The target is a bacterial helix-turn-helix protein from Caudoviricetes.

Target sequence: MDAKDLIKVINNTFDCNIKSTSRKRELVENRIIYAKIMHNTNIFTLSKIASYIDKDHATIIHYLKQHDNFFKYDDFYKTKYKKIQSLINDYKANYLKELNKCEFKVLRYETE

Starting antibody Fv, numbered sequentially along each chain: VH: QITLKESGPTLVKPTQTLTLTCSFSGFSLTQPGEGVGWIRQPPGKALEWLALIDAINRKSHTTSLKTRLTISKDTSKNQVVLTMTNMDPVDTATYYCARSRVTFATGILPPDIWGQGTTVTVSS VL: ELVLTQPPSVSAAPGQKVTISCSGSSSKFADEDVSWYQQLPGTAPKLLIYDNDWRPSGIPDRFSGSKSGTSATLGITGLQTGDEADYYCGTEDESLRQWVFGGGTELTVL

Here is the predicted structure of the unmutated complex.
């Protein structure tokens, strides 16, 4: 999972810029979605997650706590989160499918 | 350890087609997110990015040279080939290949490991 | 098309600090991450900074990067004569799916 892809998907899906300084509820929710998905990969430190959206690691700690509450109690937030997760999973699946096609063509050509 | 090396002619005549090969090791274009790009630098001038090909055969070319450039790969040989048609003396440059990773969507990441370059002179 | 503009040259004495700027021609540059390259005379470029301010392994911490809006900066402290080189910024032009380099900056160490 690359932060650049996730940021692009969120910004395009919700027509926003999560790197901006706005404190609007919608935009904060979109940053929380970003932080949770990035954290769930177990690849990145909290400081690295924060740096991609021009925040500090304390902000990411706060966002992760807010995610747990919003995901449990806010159906609209849950729907937004699930939509982003599904889109990212589809991009990954489609990429791996195309990669397998290229690999099969090479192997088939070589065996002749 | 990742390495890349450029090979091809050092002298071509105007109007000829240049073919350059990048041979690399330490990664493969069967691996997710891998890609190889080409960059050139005329003597005493700035770097100019030319083209990229990735593991799923997605290709990009600089707009100004798109009609003259072709990029292809031979994954089994760990090679990428750049072809540039209708060479002119202004195309005299050092040509580099470099590893450039890509994202699953369409992002291009910085060229991070470079070959040593090969100098191509275009002259009568 | 995105154009990255750098000063043609900068100079400073050994031990001093210097900064090299990189500004983008489009407001879309504000959303992109910047990389910096060092090219010593007669050599291939070497990646110094990626993701605006991250150093690859082996790059000393006297090299630093920052980005604010459509402007990015490479900082070099404790200048050494071995730092005399050309420096390039680079980023993606997302709309064209192309990589772009700045015009380069020649650093002279007095």
């Amino acid at each position: 999972m690359d932060a650049k892809d996730l940021i692009k998907v969120i910004n395009n899906t919700f027509d926003c810029n999560i790197k901006s300084t706005s404190r609007k509820r919608e935009l904060v929710e979109n940053r929380i979605i970003y932080a949770k998905i990035m954290h769930n990969t177990n690849i990145f430190t909290l400081s690295k997650i924060a740096s991609y959206i021009d925040k500090d690691h304390a902000t990411i700690i706060h966002y992760l706590k807010q995610h747990d509450n919003f995901f449990k109690y806010d159906d609209f937030y849950k729907t937004k989160y699930k939509k982003i997760q599904s889109l990212i999973n589809d991009y990954k699946a489609n990429y791996l499918k195309e990669l397998n096609k290229c690999e099969f063509k090479v192997l088939r050509y070589e065996t002749e | 350890q990742i390495t890349l090396k450029e090979s091809g002619p050092t002298l071509v005549k105007p109007t000829q087609t240049l073919t350059l090969t990048c041979s690399f090791s330490g990664f493969s274009l069967t691996q997710p997110g891998e890609g190889v790009g080409w960059i050139r630098q005329p003597p005493g001038k700035a770097l100019e990015w030319l083209a990229l090909i990735d593991a799923i055969n997605r290709k990009s070319h600089t707009t100004s040279l798109k009609t003259r450039l072709t990029i292809s790969k031979d994954t089994s040989k760990n090679q990428v080939v750049l072809t540039m048609t209708n060479m002119d003396p202004v195309d005299t440059a050092t040509y580099y290949c470099a590893r450039s990773r890509v994202t699953f969507a369409t992002g291009i990441l910085p060229p991070d490991i470079w070959g040593q370059g090969t100098t191509v002179t275009v002259s009568s | 098309e995105l154009v990255l503009t750098q000063p043609p040259s900068v100079s400073a004495a050994p031990g001093q600090k210097v900064t090299i700027s990189c500004s983008g021609s489009s407001s879309k540059f504000a959303d992109e991450d910047v990389s910096w390259y060092q090219q010593l005379p007669g050599t291939a470029p070497k990646l110094l900074i990626y993701d605006n301010d991250w150093r690859p392994s082996g790059i000393p911490d006297r090299f630093s990067g920052s980005k604010s809006g459509t402007s990015a900066t490479l900082g070099i402290t404790g200048l050494q004569t071995g730092d005399e080189a050309d420096y390039y910024c680079g980023t993606e032009d997302e709309s064209l799916r192309q990589w772009v380099f700045g015009g380069g900056t020649e650093l002279t160490v007095l």

All structures and binding outcomes described here are computed predictions rather than measurements.

## Trial 1: VH L109->F

The VH L109->F variant is predicted to bind the target about as well as the starting design. In CDR-H3, L109 only grazes target D2, whereas the larger phenylalanine rests against both D2 and K4 of the target. Meanwhile, VL E32 loses its salt bridge to target K4 and VL E92 gains one to target K8, so the contacts shift without an evident net benefit. The starting design remains the parent sequence, meaning the best design so far, on which each new trial is built.

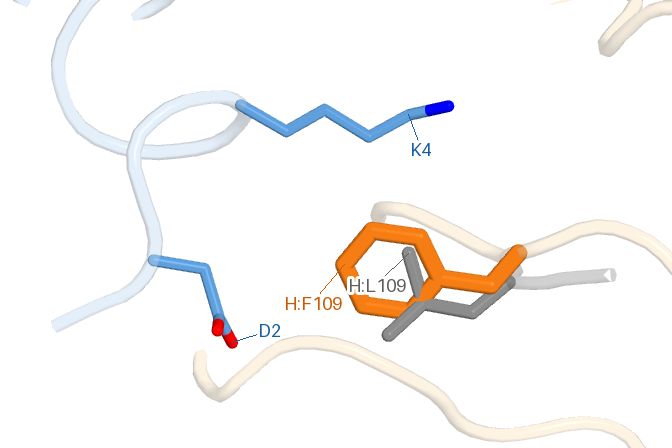
VH L109->F is shown beside target D2 and K4, with the old side chain in gray, the new one in orange and the target residues in blue. Throughout, dashed lines are the polar contacts of just the one model drawn; a bond that most other predictions lack is treated as absent in the text.

## Trial 2: VH I56->V and VL Y50->F

Here VH I56->V and VL Y50->F are examined together, and predicted binding is diminished. In the parent sequence, I56 of CDR-H2 lies against Y95, E98 and L99 on a target helix, while the VL framework residue Y50 brushes target K48.

The variant cannot be placed reliably on the target, so its contacts are unknown. Valine is a carbon smaller than isoleucine and may cover the helix less well, and phenylalanine lacks the tyrosine hydroxyl. Either loss could be responsible, and neither replacement is kept.

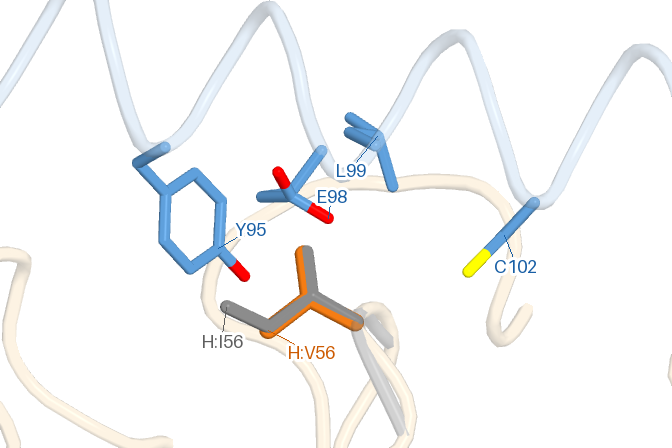
VH I56->V is shown with target Y95, E98, L99 and C102, with the variant laid onto the pose of the parent sequence.

## Trial 3: VH F104->E

The VH F104->E variant is expected to bind less tightly than the parent sequence. F104 of CDR-H3 sets its ring against target K92 and Y95, and its backbone forms a hydrogen bond to target D5. No dependable binding arrangement emerges with glutamate.

A nearby lysine can make an acid look attractive, but much of a lysine side chain is hydrocarbon. Together with the tyrosine ring, it probably offers a surface better suited to a nonpolar partner. The replacement is dropped.

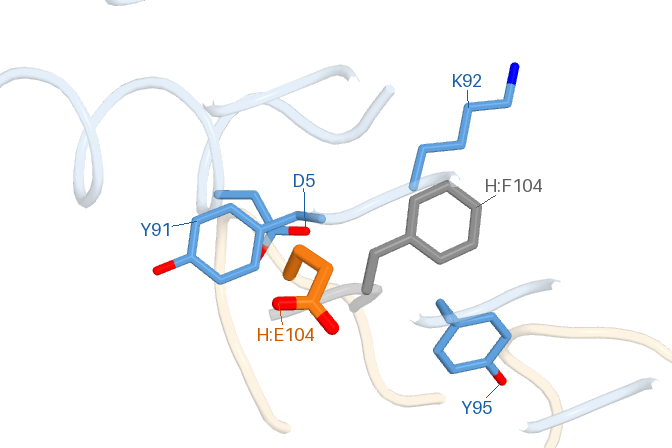
VH F104->E is shown with target D5, Y91, K92 and Y95, with the variant superimposed on the pose of the parent sequence.

## Trial 4: VH A105->L

Introducing VH A105->L raises predicted binding to the target. Alanine at this CDR-H3 position contacts only target D5, to which its backbone is hydrogen bonded. Leucine preserves those interactions and also reaches target K8 and Y91.

The likely explanation is that leucine fills space that a methyl group leaves empty, burying more nonpolar surface without breaking the backbone hydrogen bond. VH L105 becomes part of the parent sequence.

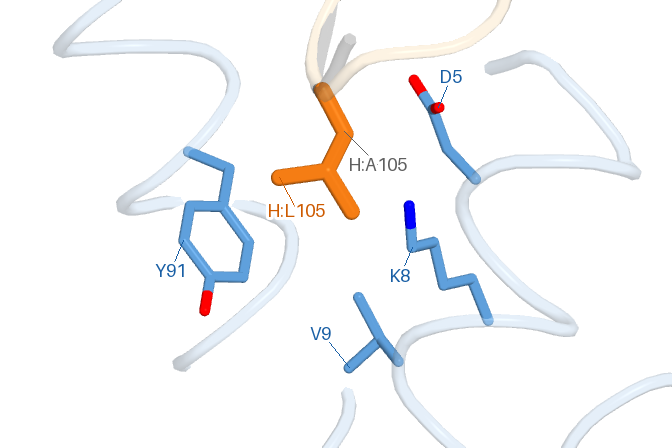
VH A105->L is shown with target D5, K8, V9 and Y91.

## Trial 5: VH L105->Y

With VH L105->Y, the design is predicted to bind far worse. Leucine sits among target D5, K8 and Y91, but the tyrosine variant has no trustworthy placement from which to read contacts. A plausible inference is that the space accommodates a branched aliphatic chain but not a long, rigid ring with a polar tip. The parent sequence keeps its leucine.

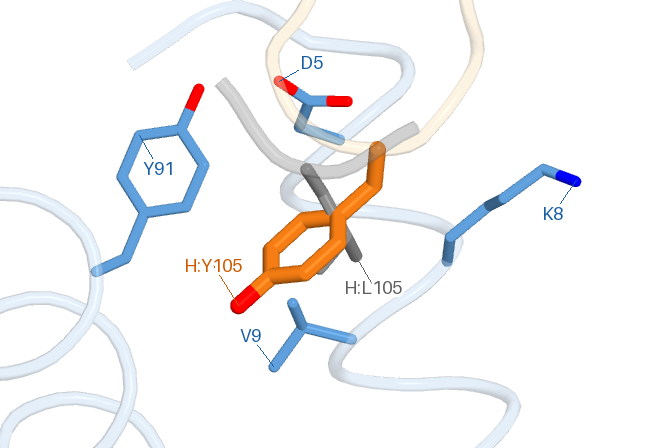
VH L105->Y is shown with target D5, K8, V9 and Y91.

## Trial 6: VH G33->L

Here the replacement is VH G33->L, and modelled binding is enhanced. Glycine in CDR-H1 offers target Y95 only a backbone hydrogen bond. Leucine retains that bond and adds a side chain that leans on the tyrosine. VH R58 also comes into contact with target Y95, while VL D33 loses its salt bridge to target K19.

Enclosing the aromatic ring more fully seems to outweigh the lost charge pair, which is reasonable because salt bridges exposed to water often contribute little. VH L33 is carried forward.

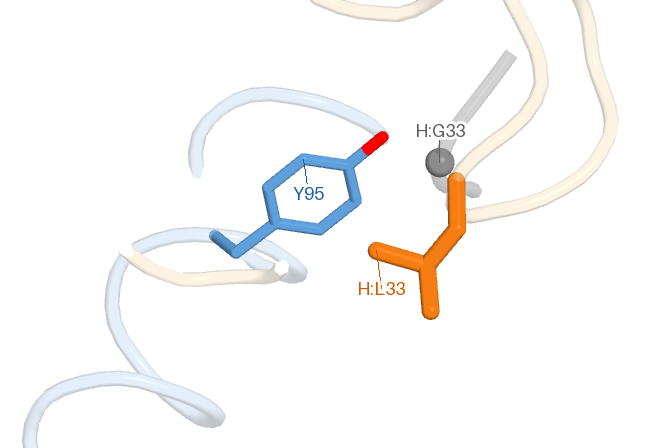
VH G33->L is shown with target Y95.

## Trial 7: VH L105->K and VL W54->Q

The variant carrying VH L105->K and VL W54->Q is computed to bind less tightly than the parent sequence. VH L105 now lies against target D5, V9 and Y91. Lysine keeps the backbone hydrogen bond to D5 and the contacts with V9 and Y91, but no longer rests against D5. In CDR-L2, glutamine trades the tryptophan's packing against target K48 for a hydrogen bond to it.

Elsewhere, VL E32 and E92 gain salt bridges to target K8, VL D33 regains its bridge to target K19, and VL D51 stops packing against target Y52. The new polar interactions apparently fail to repay the lost packing, although the cost cannot be assigned to either replacement alone. Both are set aside.

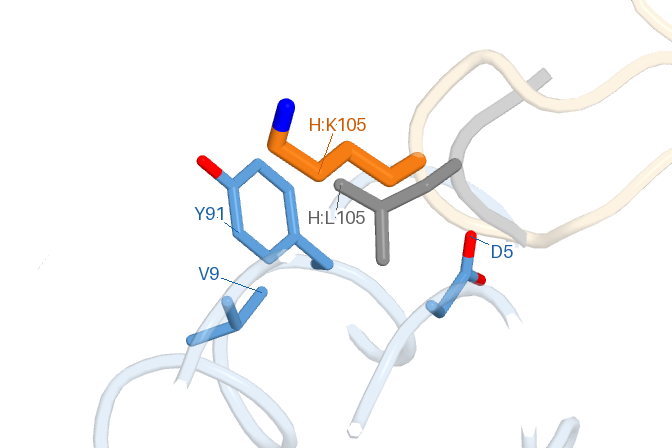
VH L105->K is shown with target D5, V9 and Y91.

## Trial 8: VH F104->M and VL D53->M

Introducing VH F104->M with VL D53->M is predicted to strengthen binding. VH M104 does much what phenylalanine does, contacting target K92 and Y95 while its backbone bonds to target D5. In CDR-L2, D53 has no consistent target contact, and its methionine replacement only skims target S51.

The neighbours change more. VL Y50 settles against target K48, and VL W54 extends its contact to target S47 and S51. In exchange, VH R58 leaves target Y95 and VL D51 loses its salt bridge to target K48. A closer fit of VL against this helix may explain the gain, but neither methionine is tested alone. Both enter the parent sequence.

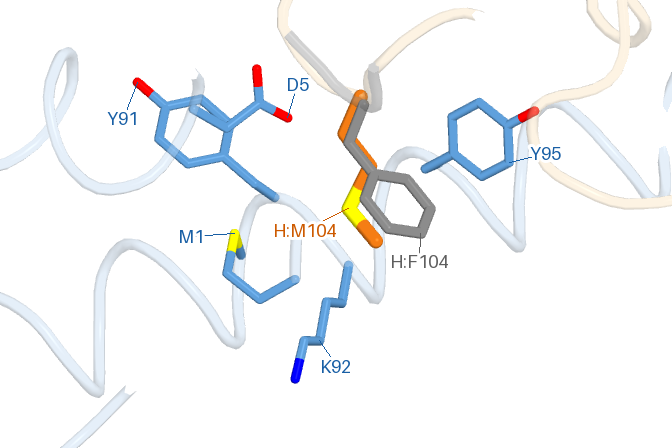
VH F104->M is shown with target M1, D5, Y91, K92 and Y95.

## Trial 9: VH M104->K and VL E92->Q

With VH M104->K and VL E92->Q, the design is expected to bind worse. Lysine preserves the methionine's contacts with target D5, K92 and Y95, but brings a positive charge near that of K92. In CDR-L3, neutral glutamine loses the salt bridge that E92 makes to target K4, and VL D33 picks up a bridge to that lysine instead.

The penalty could come from a charge on a largely nonpolar surface, from the lost VL E92 interaction, or from both. The parent sequence is unchanged.

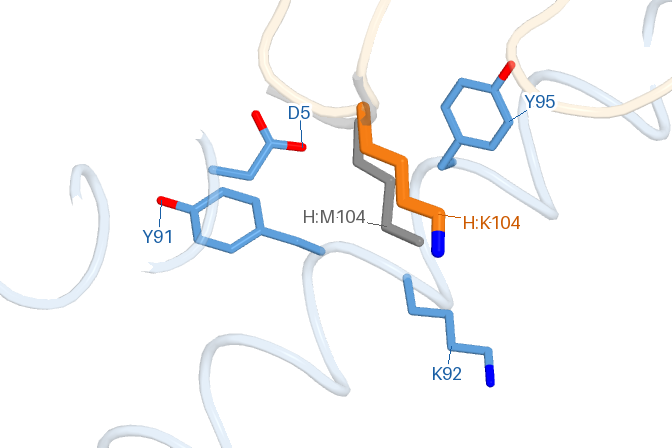
VH M104->K is shown with target D5, Y91, K92 and Y95.

## Trial 10: VH G107->D

Here VH G107->D is examined, and predicted binding is essentially unaffected. This CDR-H3 glycine makes no lasting contact with the target. Aspartate touches target K4 and forms a salt bridge with target K8, but also lies close to the negatively charged target D5.

Attraction and repulsion may roughly cancel, a reminder to judge an added charge against all of its neighbours. Glycine stays.

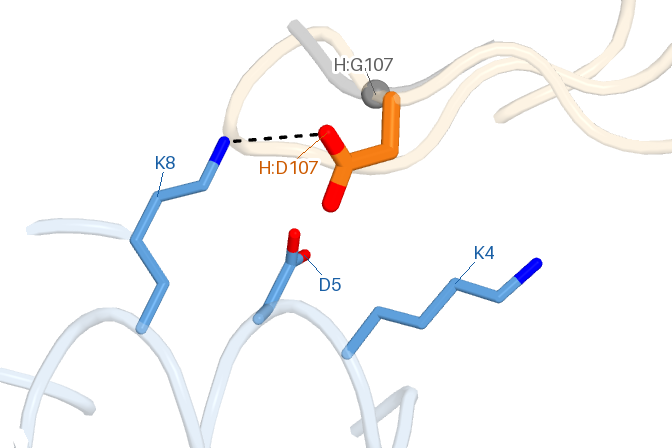
VH G107->D is shown with target K4, D5 and K8.

## Trial 11: VH T106->G and VH I108->L

The variant with VH T106->G and VH I108->L is modelled as binding more tightly than the parent sequence. Both positions are in CDR-H3. Position 106 has no persistent target contact before or after, and position 108 only brushes target K4 in either form. The contact gained is between nearby VH M104 and target Y91.

Direct contacts at the replaced positions do not explain the result. Glycine permits backbone angles that threonine disfavors, and leucine branches farther from the backbone than isoleucine, so the loop may seat itself more easily. That remains conjecture, and the replacements are carried forward as a pair.

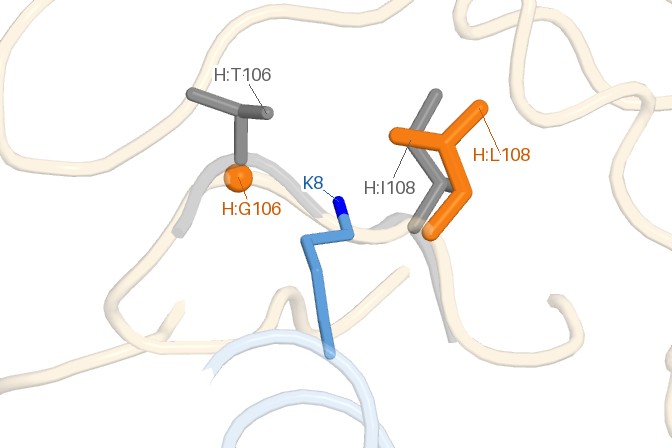
VH I108->L and VH T106->G are shown with target K8.

## Trial 12: VH L105->D

Introducing VH L105->D sharply lowers predicted binding. Leucine lies against target D5 and Y91, with its backbone hydrogen bonded to D5. Aspartate still touches Y91 and gains a salt bridge to target K8, but it loses contact with D5, and its backbone hydrogen bond moves to Y91. In addition, VH T103 gains contact with target K4, and VL D31 loses its backbone hydrogen bond to target K19.

The salt bridge probably cannot compensate for removing leucine's nonpolar surface, stripping water from a carboxylate and giving up the bond to target D5. The replacement is rejected.

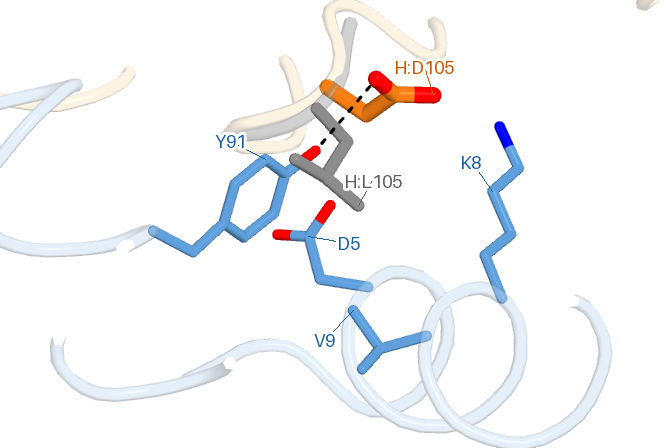
VH L105->D is shown with target D5, K8, V9 and Y91.

## Trial 13: VH I56->D and VL Y50->N

With VH I56->D and VL Y50->N, the design is predicted to bind far worse. VH I56 spans target Y95, E98 and L99, whereas aspartate reaches only Y95. An acid is also a poor chemical match for a surface made of glutamate and leucine. VL Y50 by now both rests against target K48 and hydrogen bonds to it, and the shorter asparagine does neither.

Contact is thus lost on separate parts of the target at once, and each replacement's share of the penalty is unknown. Neither is retained.

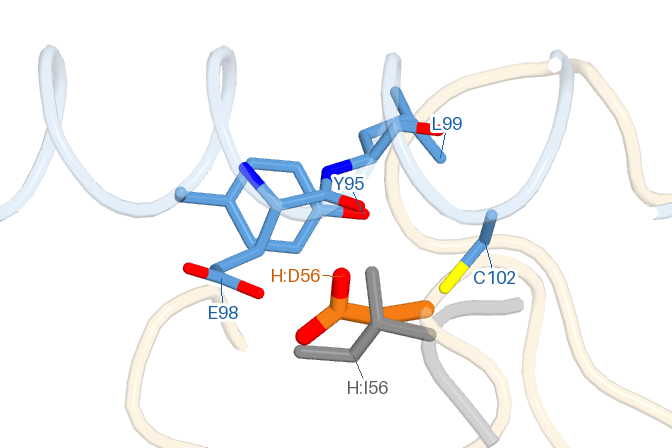
VH I56->D is shown with target Y95, E98, L99 and C102.

## Trial 14: VH T103->R

Here the replacement is VH T103->R, and computed binding stays about the same. T103 of CDR-H3 contacts target D2 and D5 and hydrogen bonds to D5. Arginine still touches both, exchanging the hydrogen bond for a salt bridge to D2, but it also presses against the like-charged target K4.

VH L105 gains contact with target M1, while VL D31 loses its backbone hydrogen bond to target K19 and VL E92 its salt bridge to target K4. Gains and losses appear to balance, and threonine is kept.

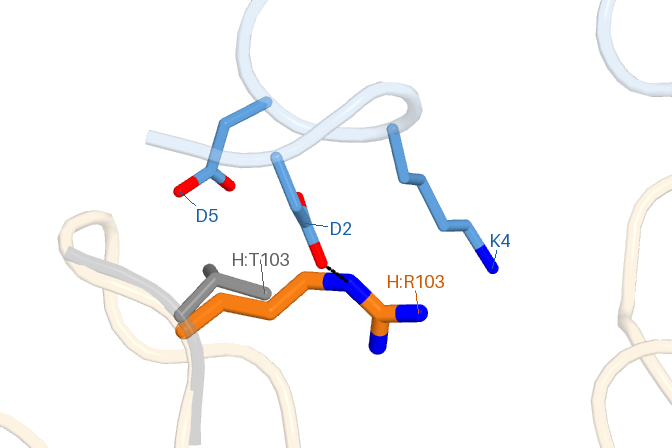
VH T103->R is shown with target D2, K4 and D5.

## The resulting design and what the target favors

The best design overall comes from trial 11 and is predicted to bind far better than the start, with a confidently modelled interface. It carries VH G33->L, F104->M, A105->L, T106->G and I108->L, together with VL D53->M.

Final sequence: VH: QITLKESGPTLVKPTQTLTLTCSFSGFSLTQPLEGVGWIRQPPGKALEWLALIDAINRKSHTTSLKTRLTISKDTSKNQVVLTMTNMDPVDTATYYCARSRVTMLGGLLPPDIWGQGTTVTVSS VL: ELVLTQPPSVSAAPGQKVTISCSGSSSKFADEDVSWYQQLPGTAPKLLIYDNMWRPSGIPDRFSGSKSGTSATLGITGLQTGDEADYYCGTEDESLRQWVFGGGTELTVL

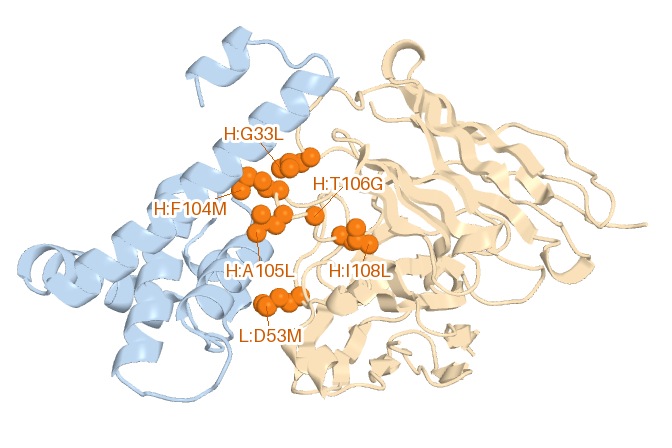
The whole final complex is shown with the target in pale blue, the binder in pale orange and the side chains that differ from the start as orange spheres.

The predictions favor nonpolar VH side chains along the target helix bearing Y91, K92, Y95, E98 and L99. VH P32, L33, I56, M104 and L105 cover this surface, and the clearest evidence supports leucine at 33 and 105, each of which helps on its own. VH 104 accepts phenylalanine or methionine. Target D5 anchors CDR-H3 through hydrogen bonds to VH T103 and the backbone of VH 104 and 105, and VH G106 and L108 are favored together, perhaps for loop shape.

On VL, the favored design places aromatic Y50 and W54 against the target helix around K48, with VL D51 hydrogen bonded to target Y52. Acidic VL E32 and E92 meet target K4, VL E94 meets target K8, and VL D33 meets target K19.

The predictions argue against tyrosine or aspartate at VH 105 and glutamate at VH 104. Paired replacements also caution, less conclusively, against lysine at either position, shrinking VH I56, replacing VL Y50 or W54, and neutralizing VL E92. Extra charges beside the target's mixed patch of D2, K4, D5 and K8 bring no clear gain, so predicted binding is better served by well-fitted nonpolar contact that preserves the backbone hydrogen bonds.